Designing a minibinder against NifX

The target is the nitrogenase molybdenum-iron protein NifX from Campylobacterales.

Target sequence: MKIAFASKQNLYIDEHFGWCERFFVYEVNGDSFSFVCEIDSSLKYEDEAEKLLYKIECIDGCDIVYVLQIGPKAANMVQNAGIFPLKSSIQTHSIQEALQKIQELINENPPLWLKRILLKTQGDE

Starting binder sequence: GPGSLSPEVERFLERMAAAARRGDKEEMKRLYREYFQAEVESEEDERVMENMMRNYAKMLLPPNQ

A model of the two together, with the target as the first chain:
């Protein structure tokens, strides 16, 4: 399962979806999590819809996007693209803490939305 | 607290799932507005909200087999 984090320095979930200049991608499963790559998302667009489509294209192939904040229109577009949006709502929520919690949920009785993501990533041959 | 998905997100998803299971569309709209701090004023805003509620129901409820 791949998670893209909107982050300034790959430490905290501290950037808004629509304004972040970078995403940091991690792979997570029940046994481990590991850093995959940094994605540049710094291109500027005047049109909001084009900007949001660009952000979504940057994170194509991720299962979850985890951000400080995301507006309802952006969240709608992200979900329509098959990516589940989460928000930290606080600038001090660390990427490592979020990965540890997601891993705990995977191992202990994942909620249905997470089960669906996990089954999709396992059954997608 | 630390080591959580944010209590706000967990509470929202739990309450949204419960409202969707009951078919309580007015509660789903209330939860949406609260979570996104959304002003739903235009027809476009309403279409976005309704599509989001549908998407959450698809993700949060068991499928109809």
């Amino acid at each position: 399962m791949k998670i893209a984090f909107a982050s300034k320095q790959n430490l905290y979930i501290d950037e808004h979806f629509g304004w972040c200049e970078r995403f940091f991608v991690y792979e997570v499963n029940g046994d481990s999590f590991s850093f995959v790559c940094e994605i540049d998302s710094s291109l500027k667009y005047e049109d909001e819809a084009e900007k949001l489509l660009y952000k979504i294209e940057c994170i194509d192939g991720c299962d979850i996007v985890y951000v400080l904040q995301i507006g309802p229109k952006a969240a709608n577009m992200v979900q329509n693209a098959g990516i589940f949006p989460l928000k930290s709502s606080i600038q001090t929520h660390s990427i490592q803490e979020a990965l540890q919690k997601i891993q705990e949920l995977i191992n202990e009785n994942p909620p249905l939305w997470l089960k669906r993501i996990l089954l999709k990533t396992q059954g997608d041959e | 607290g630390p080591g959580s998905l944010s209590p706000e997100v967990e509470r929202f998803l739990e309450r949204m799932a419960a409202a969707a299971r009951r078919g309580d569309k007015e509660e789903m709209k209330r939860l949406y507005r609260e979570y996104f701090q959304a002003e739903v004023e235009s027809e476009e805003d309403e279409r976005v909200m309704e599509n989001m509620m549908r998407n959450y129901a698809k993700m949060l409820l068991p499928p109809n087999q």

All structures and binding effects here are computed predictions, not measurements, and may be mistaken.

1. Binder V48, in the third helix, rests against target K73 and N76. Does V to I at position 48 make this a weaker binder? No, it is predicted to be a stronger one, and becomes the running best. I48 keeps both contacts and reaches target P72, although binder E44 loses its salt bridge to target K73. The extra carbon probably improves the nonpolar fit.

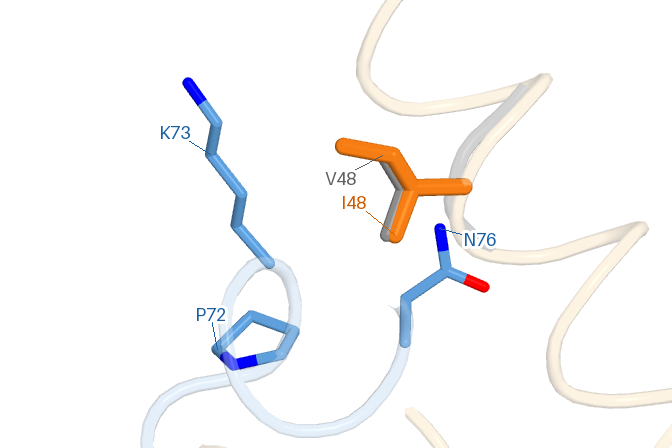
V to I at position 48, with the old side chain gray, the new one orange and target P72, K73 and N76 blue. The close-ups each come from a single predicted structure, whose polar contacts are dashed; the text counts only contacts that most of the models share.

2. Binder V9 touches target K87, F36 covers target G71, P72 and A75, and N55 hydrogen-bonds to target Q79 and N80. After V to K at position 9, F to H at position 36 and N to H at position 55, does the binder bind more or less avidly? Far less avidly, the prediction suggests, so all three are dropped. No reliable complex emerges. More polar groups at 9 and 36 may spoil the packing.

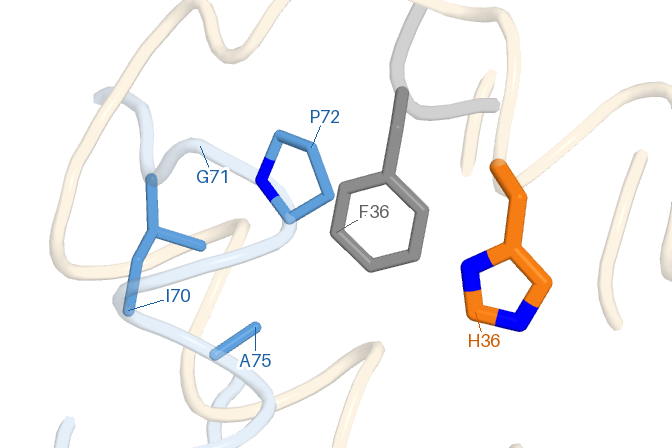
F to H at position 36, overlaid on the earlier pose beside target I70, G71, P72 and A75.

3. Binder F36, in the second helix, lies against target G71, P72 and A75. Is the mutant with only F to L at position 36 a weaker or stronger partner? Much weaker, it appears from the modelling, and it is discarded. It finds no dependable binding position. Leucine is also hydrophobic, so this patch probably needs a broad, flat ring.

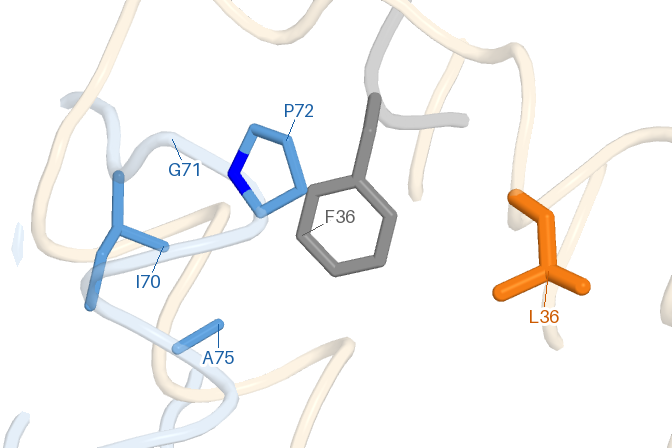
F to L at position 36, overlaid on the earlier pose beside target I70, G71, P72 and A75.

4. Binder G1 grazes target Q100, M59 nestles against target F84, W113 and I117, and the backbones of M59 and L61 bond to target R116. What's the verdict on G to Y at position 1, M to G at position 59 and L to I at position 61? Very unfavourable, with much weaker predicted binding, so the running best stands. The placement is uncertain, but glycine plausibly empties a hydrophobic site and loosens the third helix.

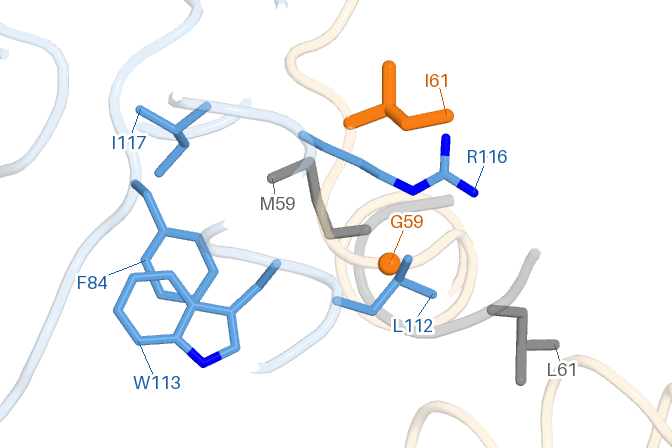
M to G at position 59 and L to I at position 61, with target F84, L112, W113, R116 and I117.

5. Binder G1 brushes target Q100, loop residue L5 contacts target K101, I102, L105 and W113, and M52 meets target A75, N76 and Q79. How does the mutant with G to Y at position 1, L to S at position 5 and M to W at position 52 fare against the running best? It is predicted to fare far worse and is dropped. No convincing complex forms. Serine may sacrifice nonpolar contact, or tryptophan may crowd the target helix.

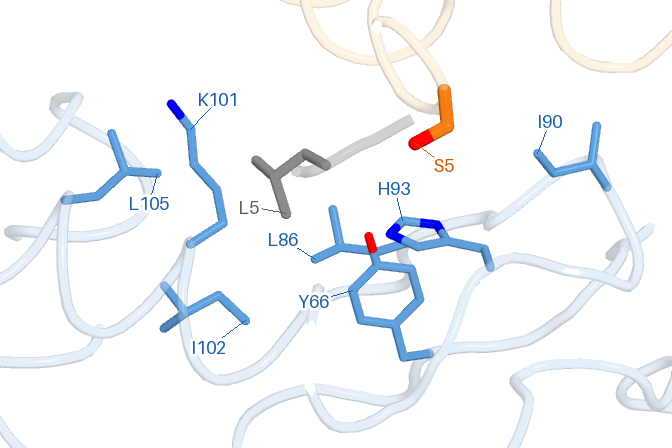
L to S at position 5, overlaid on the earlier pose near target Y66, K101, I102 and L105.

6. Binder L13 touches target F84 and W113, Y35 target K87, and L60 target W113, while L61 bonds through its backbone to target R116. Do L to Y at position 13, Y to R at position 35, L to D at position 60 and L to E at position 61 make a weaker binder? Yes, a far weaker one by prediction, and none is kept. The model cannot place it reliably. The new charges may suit the largely nonpolar contacts poorly.

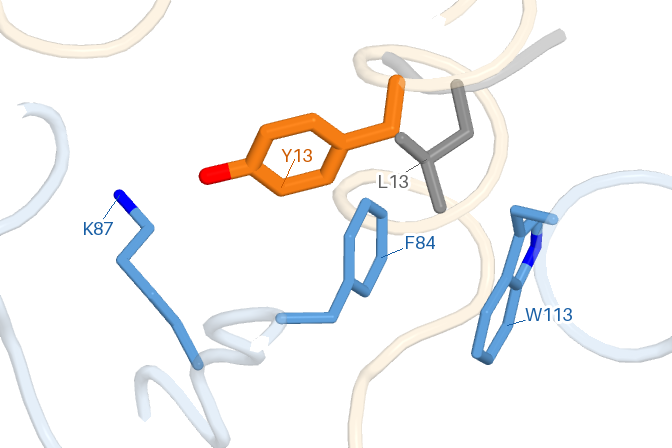
L to Y at position 13, overlaid on the earlier pose near target F84, K87 and W113.

7. Binder N51 hydrogen-bonds to target N76 and N80, M59 contacts target F84, W113 and I117, and both M59 and L61 bond to target R116. After N to L at position 51, M to W at position 59 and L to I at position 61, is binding more or less avid? Less avid, it seems from the prediction, so the running best stays. L51 only skims target N76. W59 packs against target F84, W113, R116 and I117 but loses its backbone bond to R116, while I61 keeps its own. The lost hydrogen bonds may outweigh any gain from the larger ring.

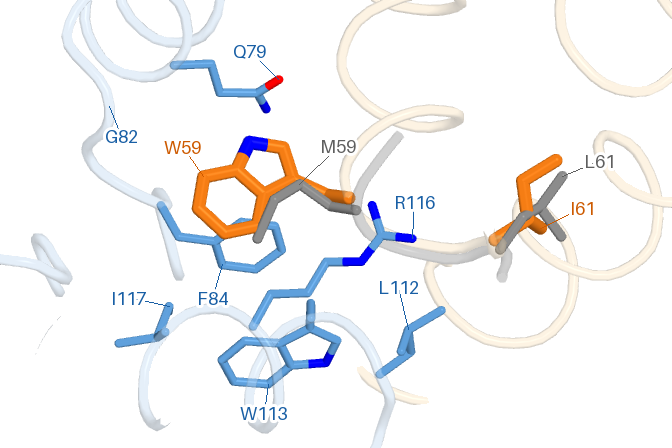
M to W at position 59 and L to I at position 61, near target F84, W113, R116 and I117.

8. Binder S4 makes a backbone bond to target H93, while M59 and L60 both lean on target W113. Is the mutant with S to P at position 4, M to Y at position 59 and L to P at position 60 a weaker or stronger partner? Much weaker, the computation indicates, and it is set aside. Its binding position is unresolved. Proline lacks a backbone amide hydrogen and could distort the end of the third helix.

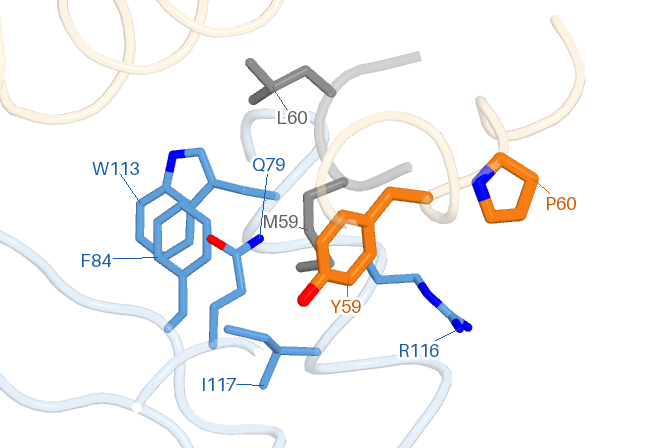
M to Y at position 59 and L to P at position 60, with target Q79, F84, W113, R116 and I117.

9. Binder G3 lightly brushes target E97, Q100 and K101, L5 sits against target K101, I102, L105 and W113, and L61 bonds to target R116. What's the verdict on G to M at position 3, L to P at position 5 and L to F at position 61? Unfavourable: predicted binding falls sharply, and the mutant is dropped. All three lie in loops, but without a trustworthy complex the cause is unclear.

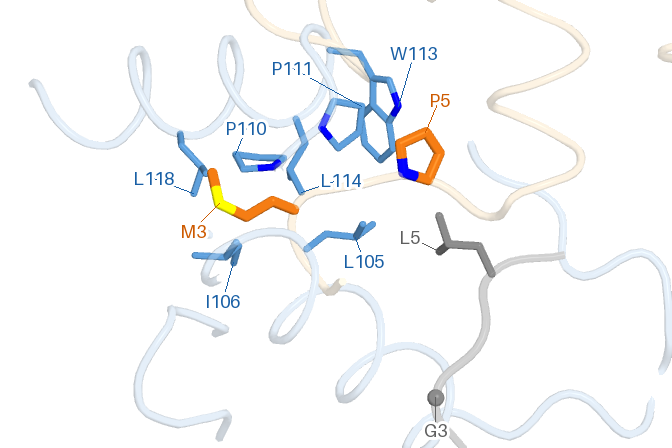
L to P at position 5 and G to M at position 3, overlaid on the earlier pose near target L105, I106, W113 and L114.

10. Binder L5 contacts target K101, I102, L105 and W113, S6 target S88, V9 target K87, and F36 target G71, P72 and A75. How does the mutant with L to A at position 5, S to E at position 6, V to T at position 9 and F to Y at position 36 fare? Better, by prediction, and it becomes the running best. A5 now meets target I90, E6 target H93, and Y36 target P72 and A75. T9 touches target L86 and hydrogen-bonds to the backbone of target K87. Threonine offers a hydroxyl in a valine-like shape, which may help, though no mutation can be credited alone.

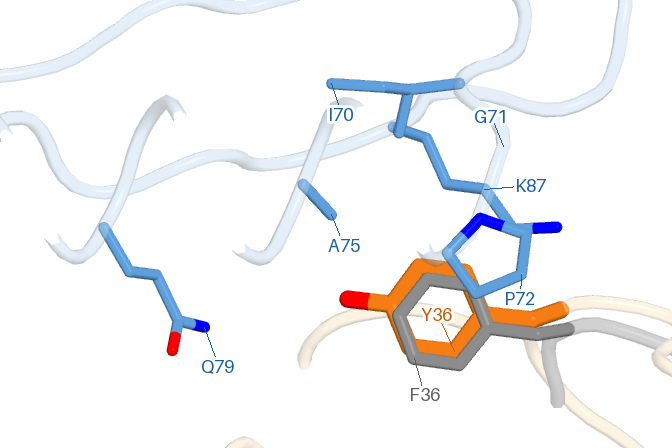
F to Y at position 36, with target I70, G71, P72, A75, Q79 and K87.

11. Binder P2 has no lasting target contact, E6 touches target H93, and E10 forms a salt bridge with target K101. Do P to S at position 2, E to S at position 6 and E to L at position 10 make a weaker binder? No, a stronger one is predicted, and it takes over as the running best. S2 remains free and S6 grazes target K101, while L10, in the first helix, packs against target K101, L105 and W113. Binder P7 gains contact with target H93 and K101. Leucine may refill the hydrophobic patch that binder L5 once covered, outweighing the salt bridge.

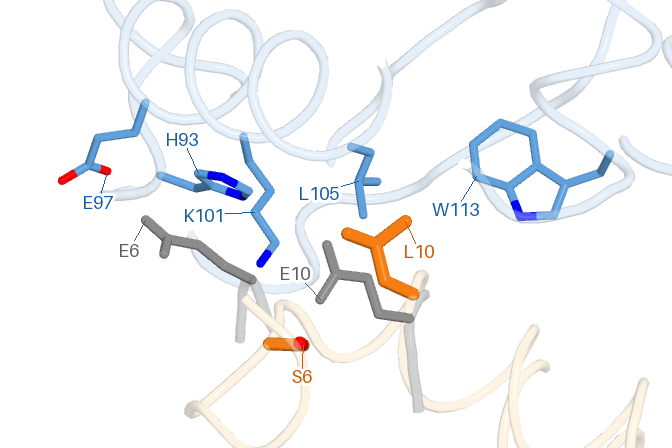
E to L at position 10 and E to S at position 6, with target H93, E97, K101, L105 and W113.

12. Binder T9 contacts target Y66, L86 and K87, A38 skims target P72, and M59 meets target F84, W113 and R116. After T to Q at position 9, A to I at position 38 and M to I at position 59, does the binder bind more or less avidly? Far less avidly, the model suggests, and none is retained. Q9 bonds to the backbones of target P85 and K87, and I38 rests on target P72. However, I59 loses the backbone bonds to target W113 and R116, and binder P7 leaves target H93 and K101. Both ends of the binder may be seated less well.

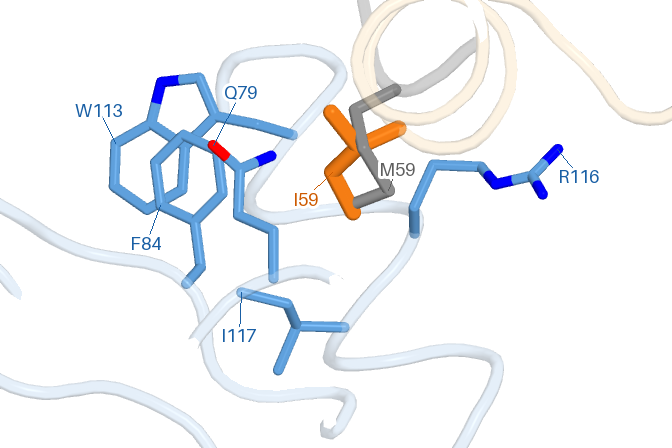
M to I at position 59, with target Q79, F84, W113, R116 and I117.

13. Binder I48 touches target P72, K73 and N76, M52 touches target A75, N76 and Q79, and the K58 and L61 backbones bond to target R116. Is the mutant with I to D at position 48, M to W at position 52, K to E at position 58 and L to E at position 61 a weaker or stronger partner? Far weaker in the prediction, so it is discarded. No dependable complex results. Charge at 48 or bulk at 52 could disrupt packing between the helices.

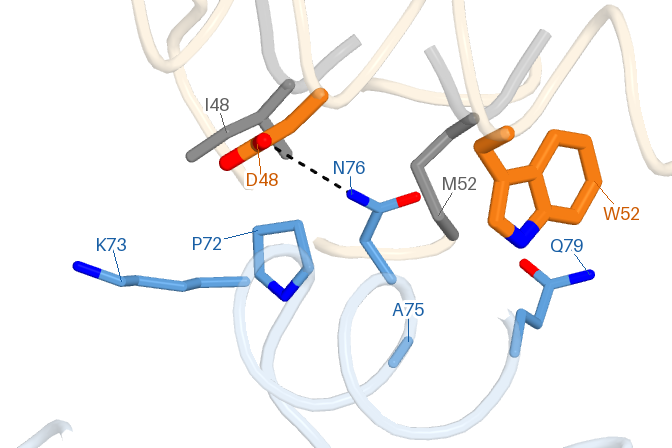
M to W at position 52 and I to D at position 48, with target P72, K73, A75, N76 and Q79.

14. Binder L61, just beyond the third helix, makes a backbone hydrogen bond to target R116. What's the verdict on L to D at position 61? Strongly unfavourable for predicted binding, so leucine stays. D61 holds no steady contact, and distant binder P7 and T9 lose packing too. Aspartate might seem a natural partner for arginine, but it probably alters the loop shape that presents the backbone.

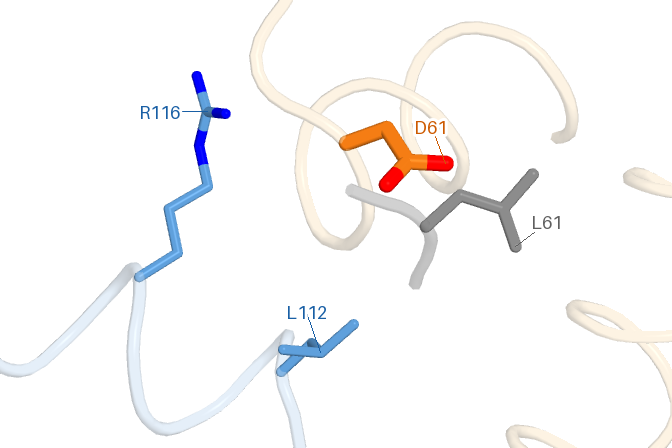
L to D at position 61, with target L112 and R116.

15. Binder E8 hydrogen-bonds to target S89 and N55 to target Q79 and N80, while Y36 and I48 both touch target P72. How does the mutant with E to I at position 8, Y to F at position 36, I to K at position 48 and N to D at position 55 fare? Far worse, as computed, and it is dropped. Its placement is unreliable. Earlier designs accommodate F36, so lost hydrogen bonds or repulsion between binder K48 and target K73 are likelier causes.

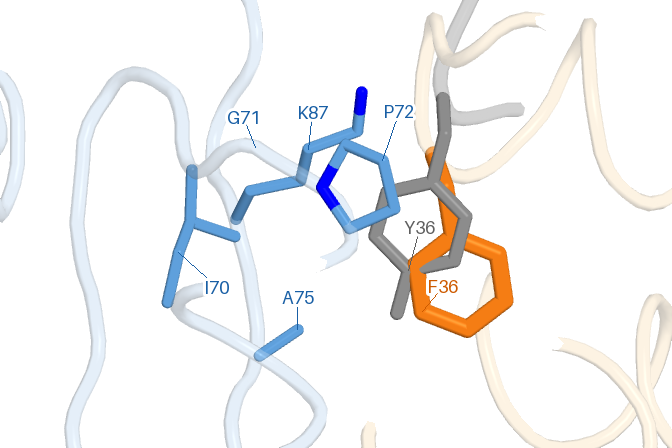
Y to F at position 36, overlaid on the earlier pose beside target I70, G71, P72, A75 and K87.

16. Binder E8 bonds to target S89, loop residue Q37 has no regular target partner, and the K58 backbone bonds to target R116. Do E to L at position 8, Q to D at position 37 and K to E at position 58 make a weaker binder? Yes, predicted binding is much weaker, and the running best holds. No clear complex is found. Leucine's side chain cannot hydrogen-bond to target S89, which may contribute.

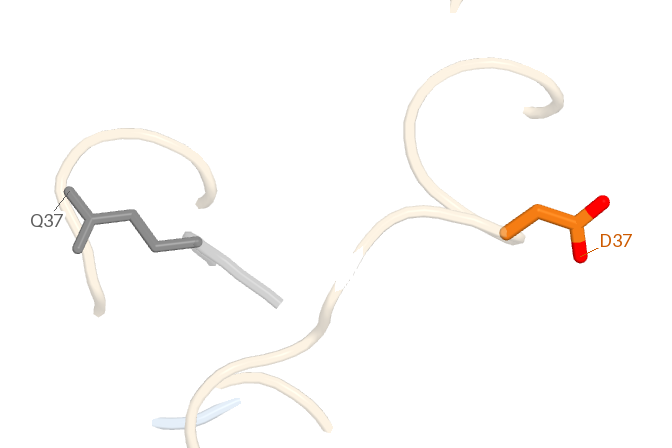
Q to D at position 37, overlaid on the earlier pose, with no target residue close enough to draw.

17. Binder S6 grazes target K101, L13 lies on target F84 and W113, and P62 rests on target L112. After S to T at position 6, L to M at position 13 and P to A at position 62, is binding more or less avid? Much less avid, the modelling suggests, so none is kept. M13 retains both partners, T6 has no steady one, and A62 only brushes target L112 and R116. Binder P7 and T9 also lose some packing. Added flexibility may matter, but these modest changes do not fully explain the drop.

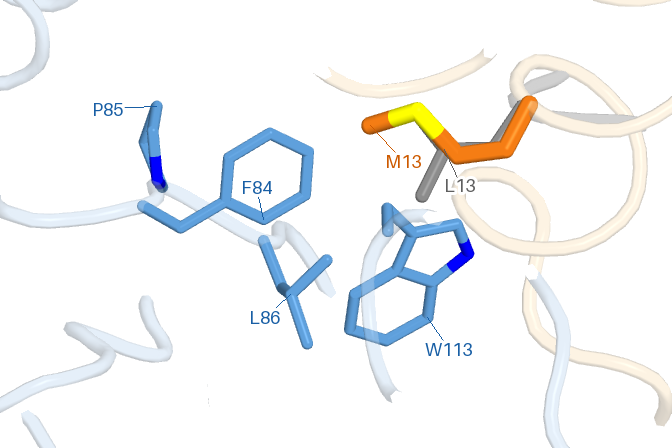
L to M at position 13, with target F84, P85, L86 and W113.

18. Binder Y36 covers target G71, P72 and A75, A38 skims target P72, N51 bonds to target N76, and M59 meets target F84, W113 and R116. Is the mutant with Y to P at position 36, A to I at position 38, N to L at position 51 and M to I at position 59 a weaker or stronger partner? Far weaker, it appears from the prediction, and it is set aside. It has no credible binding position. Losing the ring at 36 is a plausible cause, given mutant 3, though the other mutations may contribute.

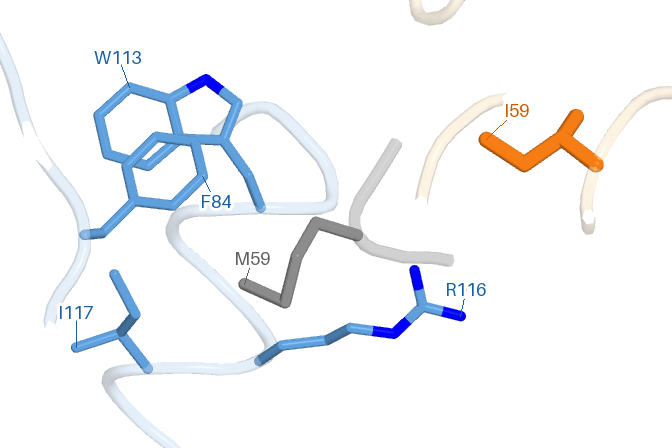
M to I at position 59, overlaid on the earlier pose near target F84, W113, R116 and I117.

The best design overall is mutant 11, predicted to bind far better than the start and with a confidently modelled interface. It carries P to S at position 2, L to A at position 5, V to T at position 9, E to L at position 10, F to Y at position 36 and V to I at position 48. Position 6 is back to its original serine.

Final binder sequence: GSGSASPETLRFLERMAAAARRGDKEEMKRLYREYYQAEVESEEDERIMENMMRNYAKMLLPPNQ

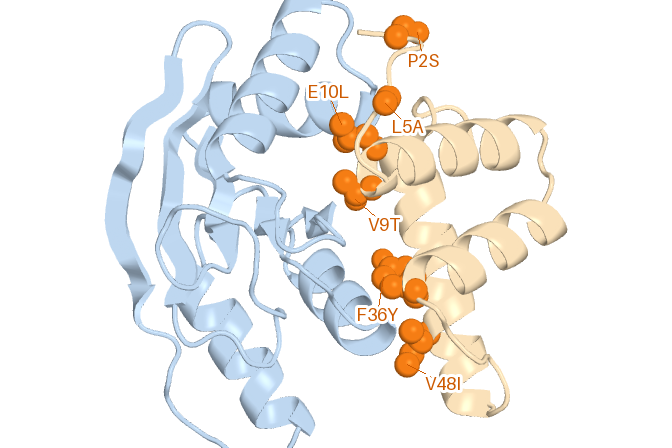
The final complex, with the target pale blue, the binder pale orange and side chains that differ from the start as orange spheres.

The predictions favour a binder that covers two nonpolar areas of NifX. Around target P72, they favour tyrosine or phenylalanine at binder position 36 and isoleucine at 48, with M52 alongside. Around target F84, L105 and W113, they favour leucines at binder positions 10, 13 and 60 and methionine at 59. Polar side chains complete the fit: binder E8 bonds to target S89, T9 to the backbone of target K87, and N51 and N55 to target N76, Q79 and N80. The binder backbone at 58, 59 and 61 holds target R116.

The clearest things to avoid are leucine at 36 and aspartate at 61, each predicted to be very costly alone. Charge at 48, tryptophan at 52, replacement of binder M59 or L60, and changes to the hydrogen-bonding side chains at 8, 51 and 55 also look unfavourable, though that evidence comes only from combined mutations.